# Side-chain replacements in a minibinder for Immunity protein 8

A tryptophan in a loop marks the binding site on Immunity protein 8 from Deinococcus hopiensis, beside a stretch of strands bearing polar and acidic side chains. The binder is a helical miniprotein of 82 residues. Every structure and binding effect described here comes from computation, not measurement.

Target sequence (possibly one domain of the protein): MSSGWSAGTERLPHPYNYGVTYQAEIQSWNIFGDWREPEEYEPADQQDFNLILQFEVGFLGEVGNEVFSIHVASLRFLQRSLLESRVVPLVQSIIVEQWDFSQIRRAIEDHLSNQQYENWEQLQRRTRLIGRSEFD

Starting binder: MSRTEVLIEAIAELLKHKGGNPEEIRRLMDLLKKNPSFRKLWYVFRLIRAGDLDEEEFEELVEGYKNSPTPEEFEEFVRRFR

Structure prediction before any mutation:
Amino acid sequence: MSSGWSAGTERLPHPYNYGVTYQAEIQSWNIFGDWREPEEYEPADQQDFNLILQFEVGFLGEVGNEVFSIHVASLRFLQRSLLESRVVPLVQSIIVEQWDFSQIRRAIEDHLSNQQYENWEQLQRRTRLIGRSEFD
Amino acid sequence: MSRTEVLIEAIAELLKHKGGNPEEIRRLMDLLKKNPSFRKLWYVFRLIRAGDLDEEEFEELVEGYKNSPTPEEFEEFVRRFR
């Protein structure tokens, strides 16, 4: 089976193709509720923040993608939250010492690029280890 | 607030930041609120963030949004747009 260009846009996985593996690609980034590009964003306190980072993930060279959301929280934010509430339920999150989008982006990209994918379901499962799908 | 409402507000704030015409901003916001789709709003947001729209491009965006009922159709429109 050969892969070819598709004219359509799909949010759902392509059919399984024997012997073909795909590389993940993150196609865009967004900070939930903020119009600025993540590369230009600066929290008021780089060591004390909590935000939601969104990204589109798909296969390199293929059509179709899915939006995932991940909480990015600083350690100091979590420490304050625990002092206030004693128990803080966690969701899929990246915990950092300070805001550094380049490092956060690389960590997410490395998480996805550490393997090849045979199908969309594998990509979804891998991405769901760190983020929440637009369909969840 | 729902994620579509949050995104619509972010689009409005972005347009205000770019010095957009208040009447055009209101027209677009009314259109986006009428039948919001997360994916269509996502593409509107990305398009506006990528560069400034002149008056003709703004009207093309409005018409493209109206004429693309599914997110897939709107994504194709956005790809051809600029």

The binder's first helix lies against target Phe32 and Trp35, while its third helix crosses the strands and reaches target Glu37 and Glu134 in the loops. Each mutant is built from and compared with the incumbent, the best design so far.

## L14Q and R49I

Together, L14Q and R49I are strongly disfavored by the calculation. In the incumbent, Leu14 rests against target Trp35, while Arg49 forms a salt bridge with target Glu37 and hydrogen bonds to Asn30 and the backbone of Trp29 and Arg36. Glutamine makes the first position polar, and isoleucine can supply none of the second's polar bonds. The mutant has no reliable pose, and either replacement could be responsible.

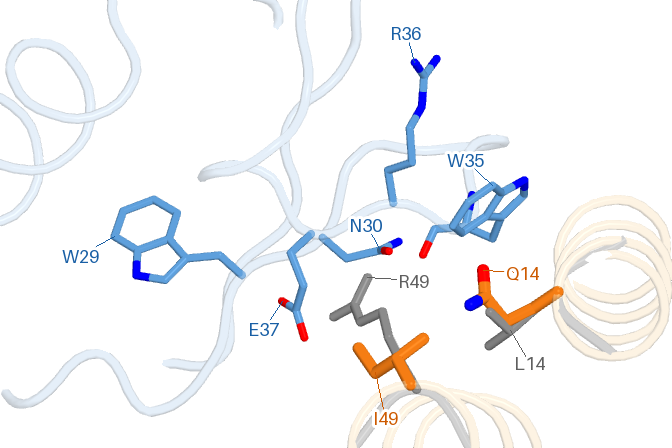
R49I and L14Q overlaid on the earlier pose near target Trp29, Trp35 and Glu37, with old side chains gray, new ones orange and target residues blue. Each close-up shows one of several predicted models, with close polar atoms joined by dashes; the text counts only contacts that most of the models share.

## R39I and R49S

The pair R39I and R49S brings a large predicted loss. Binder Arg39 normally forms salt bridges with target Glu56 and Glu134 and hydrogen bonds to Asn65. Removing it along with Arg49 leaves short, neutral side chains facing acidic patches, which plausibly explains why no dependable complex emerges.

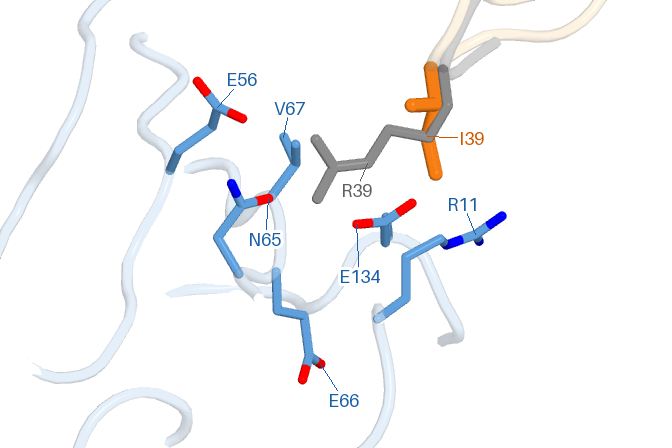
R39I overlaid on the earlier pose near target Glu56, Asn65 and Glu134.

## W42I and E76T

With W42I and E76T, the binder is predicted to bind much more weakly, and its placement becomes uncertain. Binder Trp42 covers target Asn30, Gln54, Glu56 and Val67 and hydrogen bonds to Glu56. Isoleucine lacks both the broad ring and its NH donor. Binder Glu76 has no lasting target contact, so W42I is the likelier cause, though it is not tested alone.

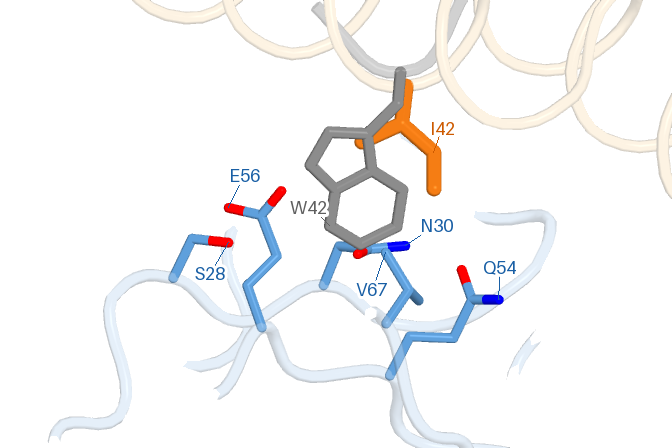
W42I with target Asn30, Gln54, Glu56 and Val67.

## R3E and E55P

Combining R3E with E55P is predicted to boost binding. Binder Arg3 lies against target Phe32 and hydrogen bonds to the backbone of Glu134. Glu3 keeps the Phe32 contact and trades that bond for a salt bridge with target Arg132, suggesting that this edge of the site suits a negative charge. Position 55, in the binder's fourth helix, has no steady target contact before or after, although proline could act through the fold. Both replacements enter the incumbent.

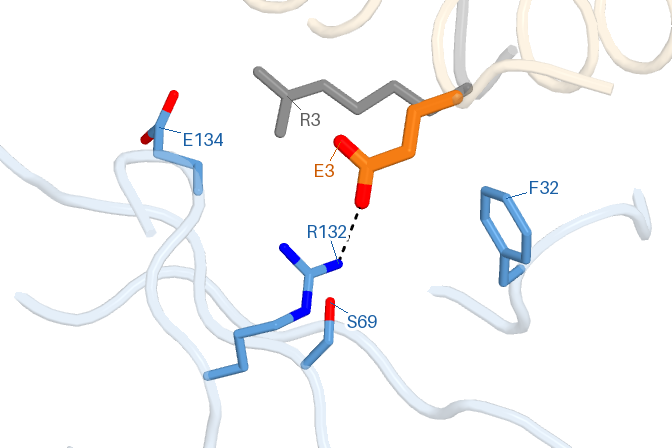
R3E with target Phe32, Arg132 and Glu134.

## V6I and R49K

V6I with R49K is expected to hurt considerably. Binder Ile6 touches target Phe32 as valine does. Lys49 retains the salt bridge with target Glu37 and the hydrogen bond to Asn30, but loses the backbone bonds to Trp29 and Arg36. The salt bridge from binder Arg46 to target Glu56 also disappears. Charge alone thus seems insufficient at position 49, although a contribution from V6I cannot be excluded.

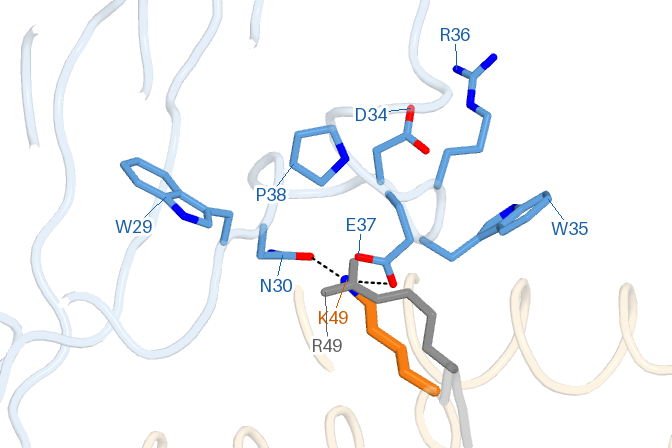
R49K with target Trp29, Asn30, Arg36 and Glu37.

## R49Y

On its own, R49Y is predicted to diminish binding sharply. Tyrosine offers a rigid ring and a neutral hydroxyl where arginine's flexible, charged side chain links target Glu37 to the nearby backbone. The calculation finds no convincing pose, showing that a change at this position alone can unsettle the modelled complex.

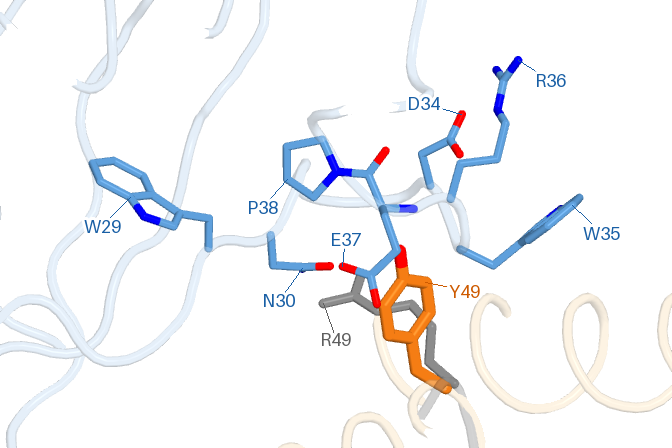
R49Y overlaid on the earlier pose near target Trp29, Asn30, Arg36 and Glu37.

## L14T

The replacement L14T is disfavored by the calculation. Binder Leu14 sits against target Trp35, whereas the shorter threonine only grazes it. Binder Glu13 gains contact with the ring but apparently does not compensate. The indole probably prefers a nonpolar partner long enough to reach it.

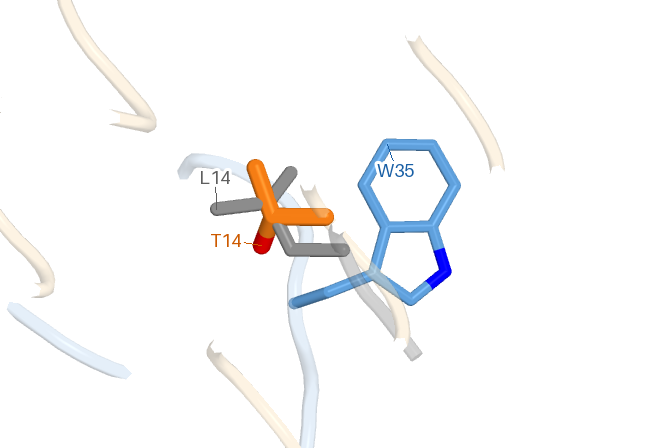
L14T with target Trp35.

## R49H

R49H is predicted to bind far more weakly. His49 touches and hydrogen bonds to target Glu37 and bonds to the backbone of Trp35, and binder Glu13 again moves against Trp35. Gone are the salt bridge and arginine's bonds to target Trp29, Asn30 and Arg36. Shorter and mostly uncharged, histidine appears unable to span the same partners.

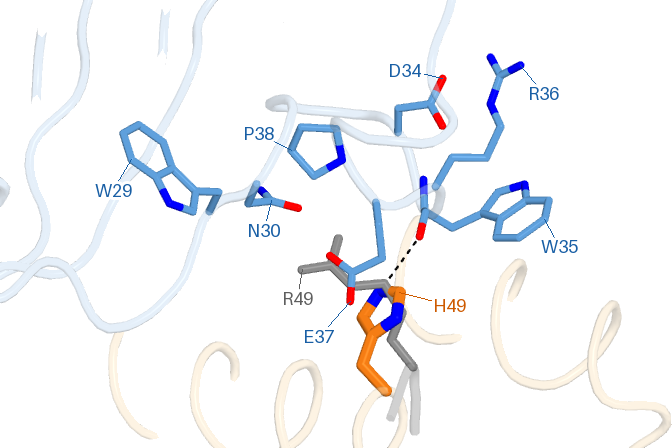
R49H with target Trp29, Asn30, Trp35, Arg36 and Glu37.

## E13I and F45Y

For E13I with F45Y, the predicted loss is large and no pose can be trusted. In the incumbent, Glu13 only brushes target Trp35, while Phe45 nestles against Asn30 and Trp35. Tyrosine's added hydroxyl may crowd that spot or be buried without a partner, but the effect of Ile13 cannot be separated out.

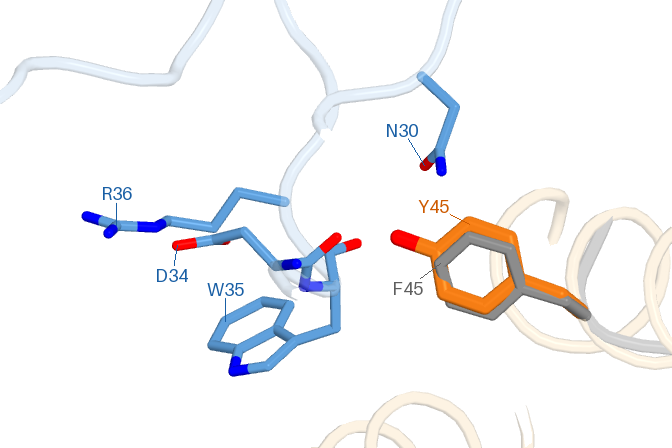
F45Y overlaid on the earlier pose near target Asn30, Asp34, Trp35 and Arg36.

## V6E and R39N

The calculation strongly disfavors V6E with R39N, leaving the binding geometry unresolved. V6E puts a charge where binder Val6 meets the nonpolar ring of target Phe32. R39N removes the charge that pairs with target Glu56 and Glu134, and shortens the side chain that reaches Asn65. Either mismatch could account for the result.

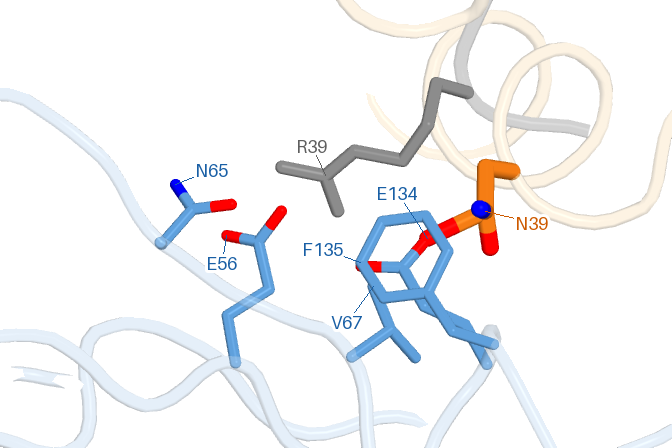
R39N with target Glu56, Asn65 and Glu134.

## V6F and R46K

V6F plus R46K is expected to hurt. Binder Phe6 keeps valine's contact with target Phe32 and extends to Gly33, while Lys46 preserves arginine's salt bridge with target Glu56. These contacts do not explain the decline.

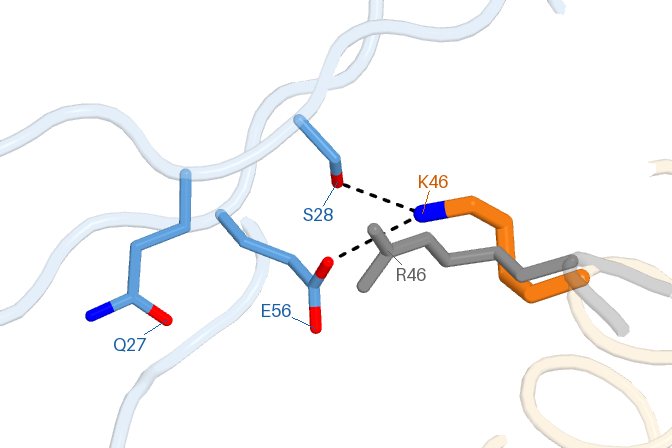
R46K with target Gln27, Ser28 and Glu56.

## A10Q and F81L

A10Q together with F81L yields a predicted gain. Binder Ala10 hardly reaches target Trp35, but Gln10 lies along Gly33 and Asp34 and hydrogen bonds to Asn30 and the backbone of Ile31, Gly33 and Asp34. An amide both donates and accepts hydrogen bonds, which suits an exposed loop backbone. Binder position 81 makes no persistent target contact with either side chain, so Gln10 is the more plausible, though unproven, source.

Elsewhere, binder Glu13 settles against target Trp35, and binder Trp42 and Tyr43 gain hydrogen bonds to target Ser28 and Asn65, respectively. Binder Arg49 gives up its bonds to target Asn30 and Arg36. Both replacements are carried forward.

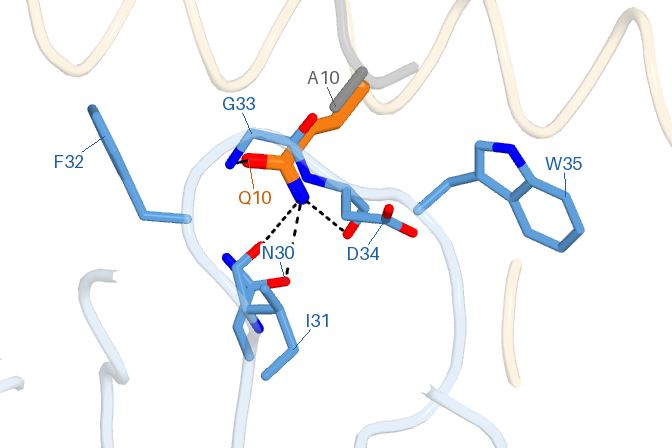
A10Q with target Asn30, Ile31, Gly33, Asp34 and Trp35.

## W42F

The W42F mutant is predicted to bind more weakly. Binder Phe42 still covers target Asn30, Gln54, Glu56 and Val67, but cannot make tryptophan's hydrogen bonds to Ser28 and Glu56. The binder's Glu13 and Tyr43 lose their contacts with target Trp35 and Asn65, while its Gln10, Arg46 and Arg49 gain contacts with Trp35, Glu56 and Asn30, respectively. An aromatic ring seems enough to hold the pose, with the larger, hydrogen-bonding indole fitting this polar surface better.

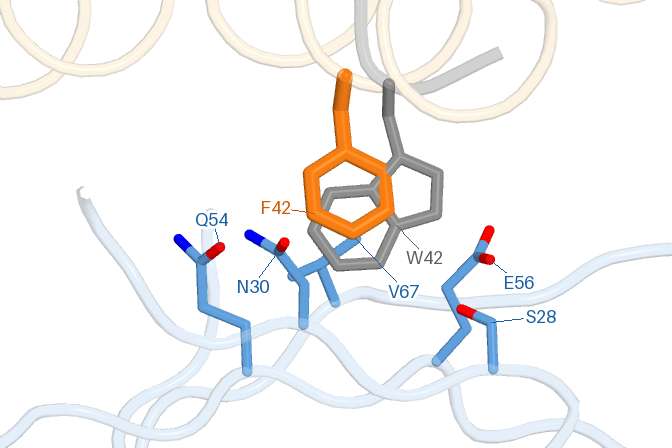
W42F with target Ser28, Asn30, Gln54, Glu56 and Val67.

## W42V and R49S

W42V combined with R49S is predicted to diminish binding severely, with no well-defined complex. Valine is probably too small to cover the target's strands as Trp42 does. Serine has neither the reach nor the charge with which Arg49 engages the backbone of target Trp29 and the side chain of Glu37.

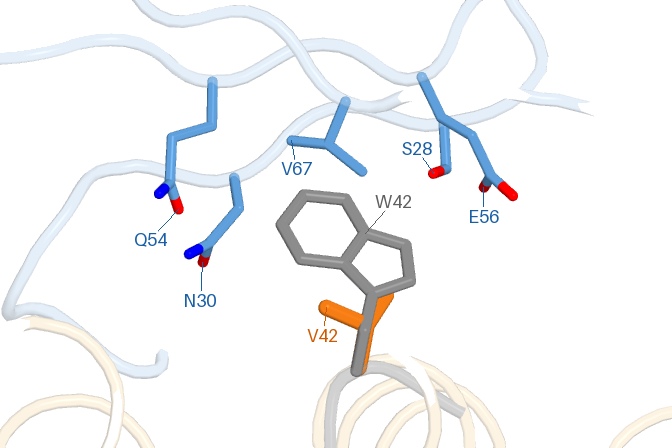
W42V overlaid on the earlier pose near target Ser28, Asn30, Glu56 and Val67.

## F45A and R49E

Pairing F45A with R49E produces a steep predicted loss and no credible pose. Alanine removes the ring that meets target Asn30 and Trp35, while glutamate places a negative charge where Arg49 pairs with target Glu37. A cavity and charge repulsion are both reasonable explanations, and their shares are unknown.

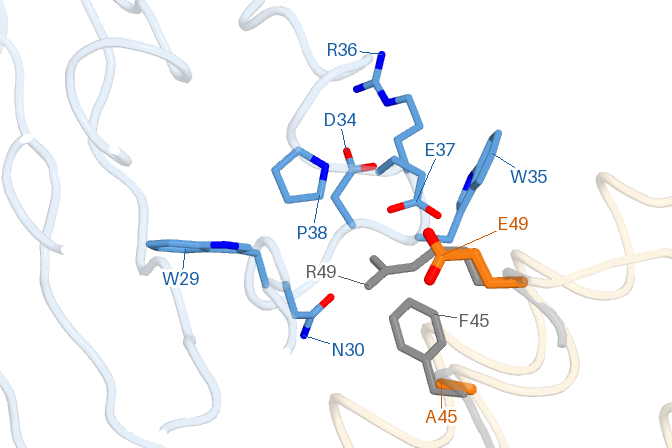
R49E and F45A overlaid on the earlier pose near target Asn30, Trp35 and Glu37.

## R46Q

The single replacement R46Q is favored by the calculation. Binder Gln46 keeps arginine's contact with target Ser28 and exchanges the Glu56 salt bridge for a hydrogen bond to the backbone of Trp29. Binder Trp42 gains packing against target Ser28 and Trp29 but loses its hydrogen bond to Glu56. Binder Arg39 now packs against target Asn65, and binder Gln10 releases target Ile31. The salt bridge may be dispensable because Arg39 already pairs with Glu56, leaving a compact amide free to engage the strand. R46Q joins the incumbent.

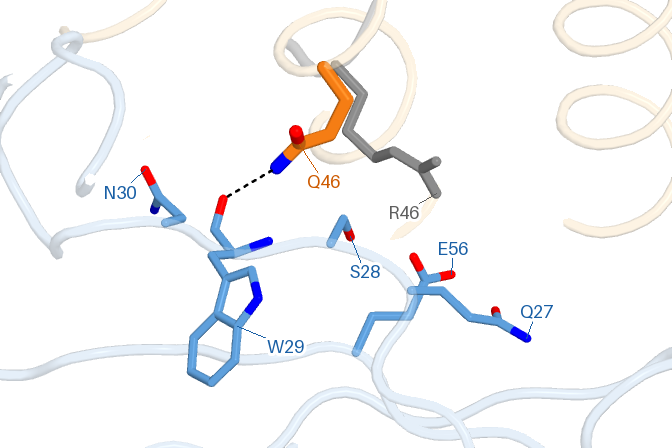
R46Q with target Ser28, Trp29 and Glu56.

## The resulting design

The best design overall carries R3E, A10Q, R46Q, E55P and F81L. It is predicted to bind much more tightly than the starting binder, and its interface is modelled with confidence.

Final binder: MSETEVLIEQIAELLKHKGGNPEEIRRLMDLLKKNPSFRKLWYVFQLIRAGDLDPEEFEELVEGYKNSPTPEEFEEFVRRLR

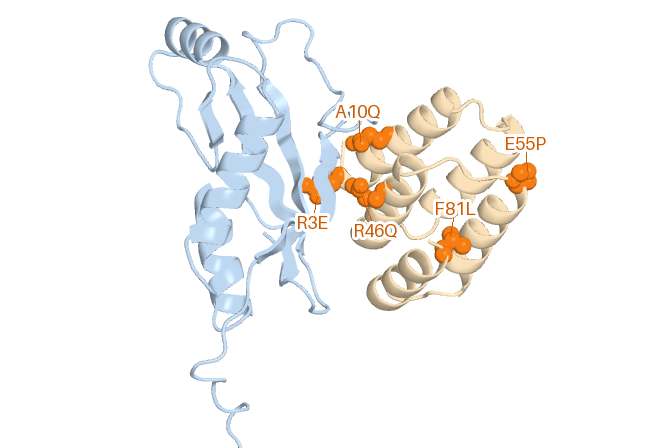
The whole final complex, with the target pale blue, the binder pale orange and side chains that differ from the start as orange spheres.

## What the predictions favor

On the binder's third helix, the predictions favor arginine at position 49, where it reaches both target Glu37 and the nearby backbone. Every mutant that replaces it fares far worse, including the one that keeps its charge. Tryptophan is preferred at position 42 over the target's strands, and a neutral glutamine at 46 beside target Ser28 and Trp29. Arg39, facing target Glu56 and Glu134, and Phe45, against target Asn30 and Trp35, also appear worth keeping, although both are changed only in pairs. Binder Phe38 adds packing on target Val67, and binder Tyr43 hydrogen bonds to target Glu56 and Asn65.

On the first helix, the favored design covers target Trp35 with Leu14, assisted by Glu13 and His17, and meets target Phe32 with a small nonpolar Val6. Its Gln10 bonds to the target's loop backbone and its Glu3 pairs with target Arg132, each having arrived alongside a second replacement.

The predictions argue against shrinking binder positions 14, 42 or 45, removing the positive charge at 39, or treating lysine as equivalent to arginine at 49. Acidic side chains near the target's glutamates also warrant caution: binder Glu75 hydrogen bonds to target Asn65 but sits close to Glu56, a possible repulsion that remains untested.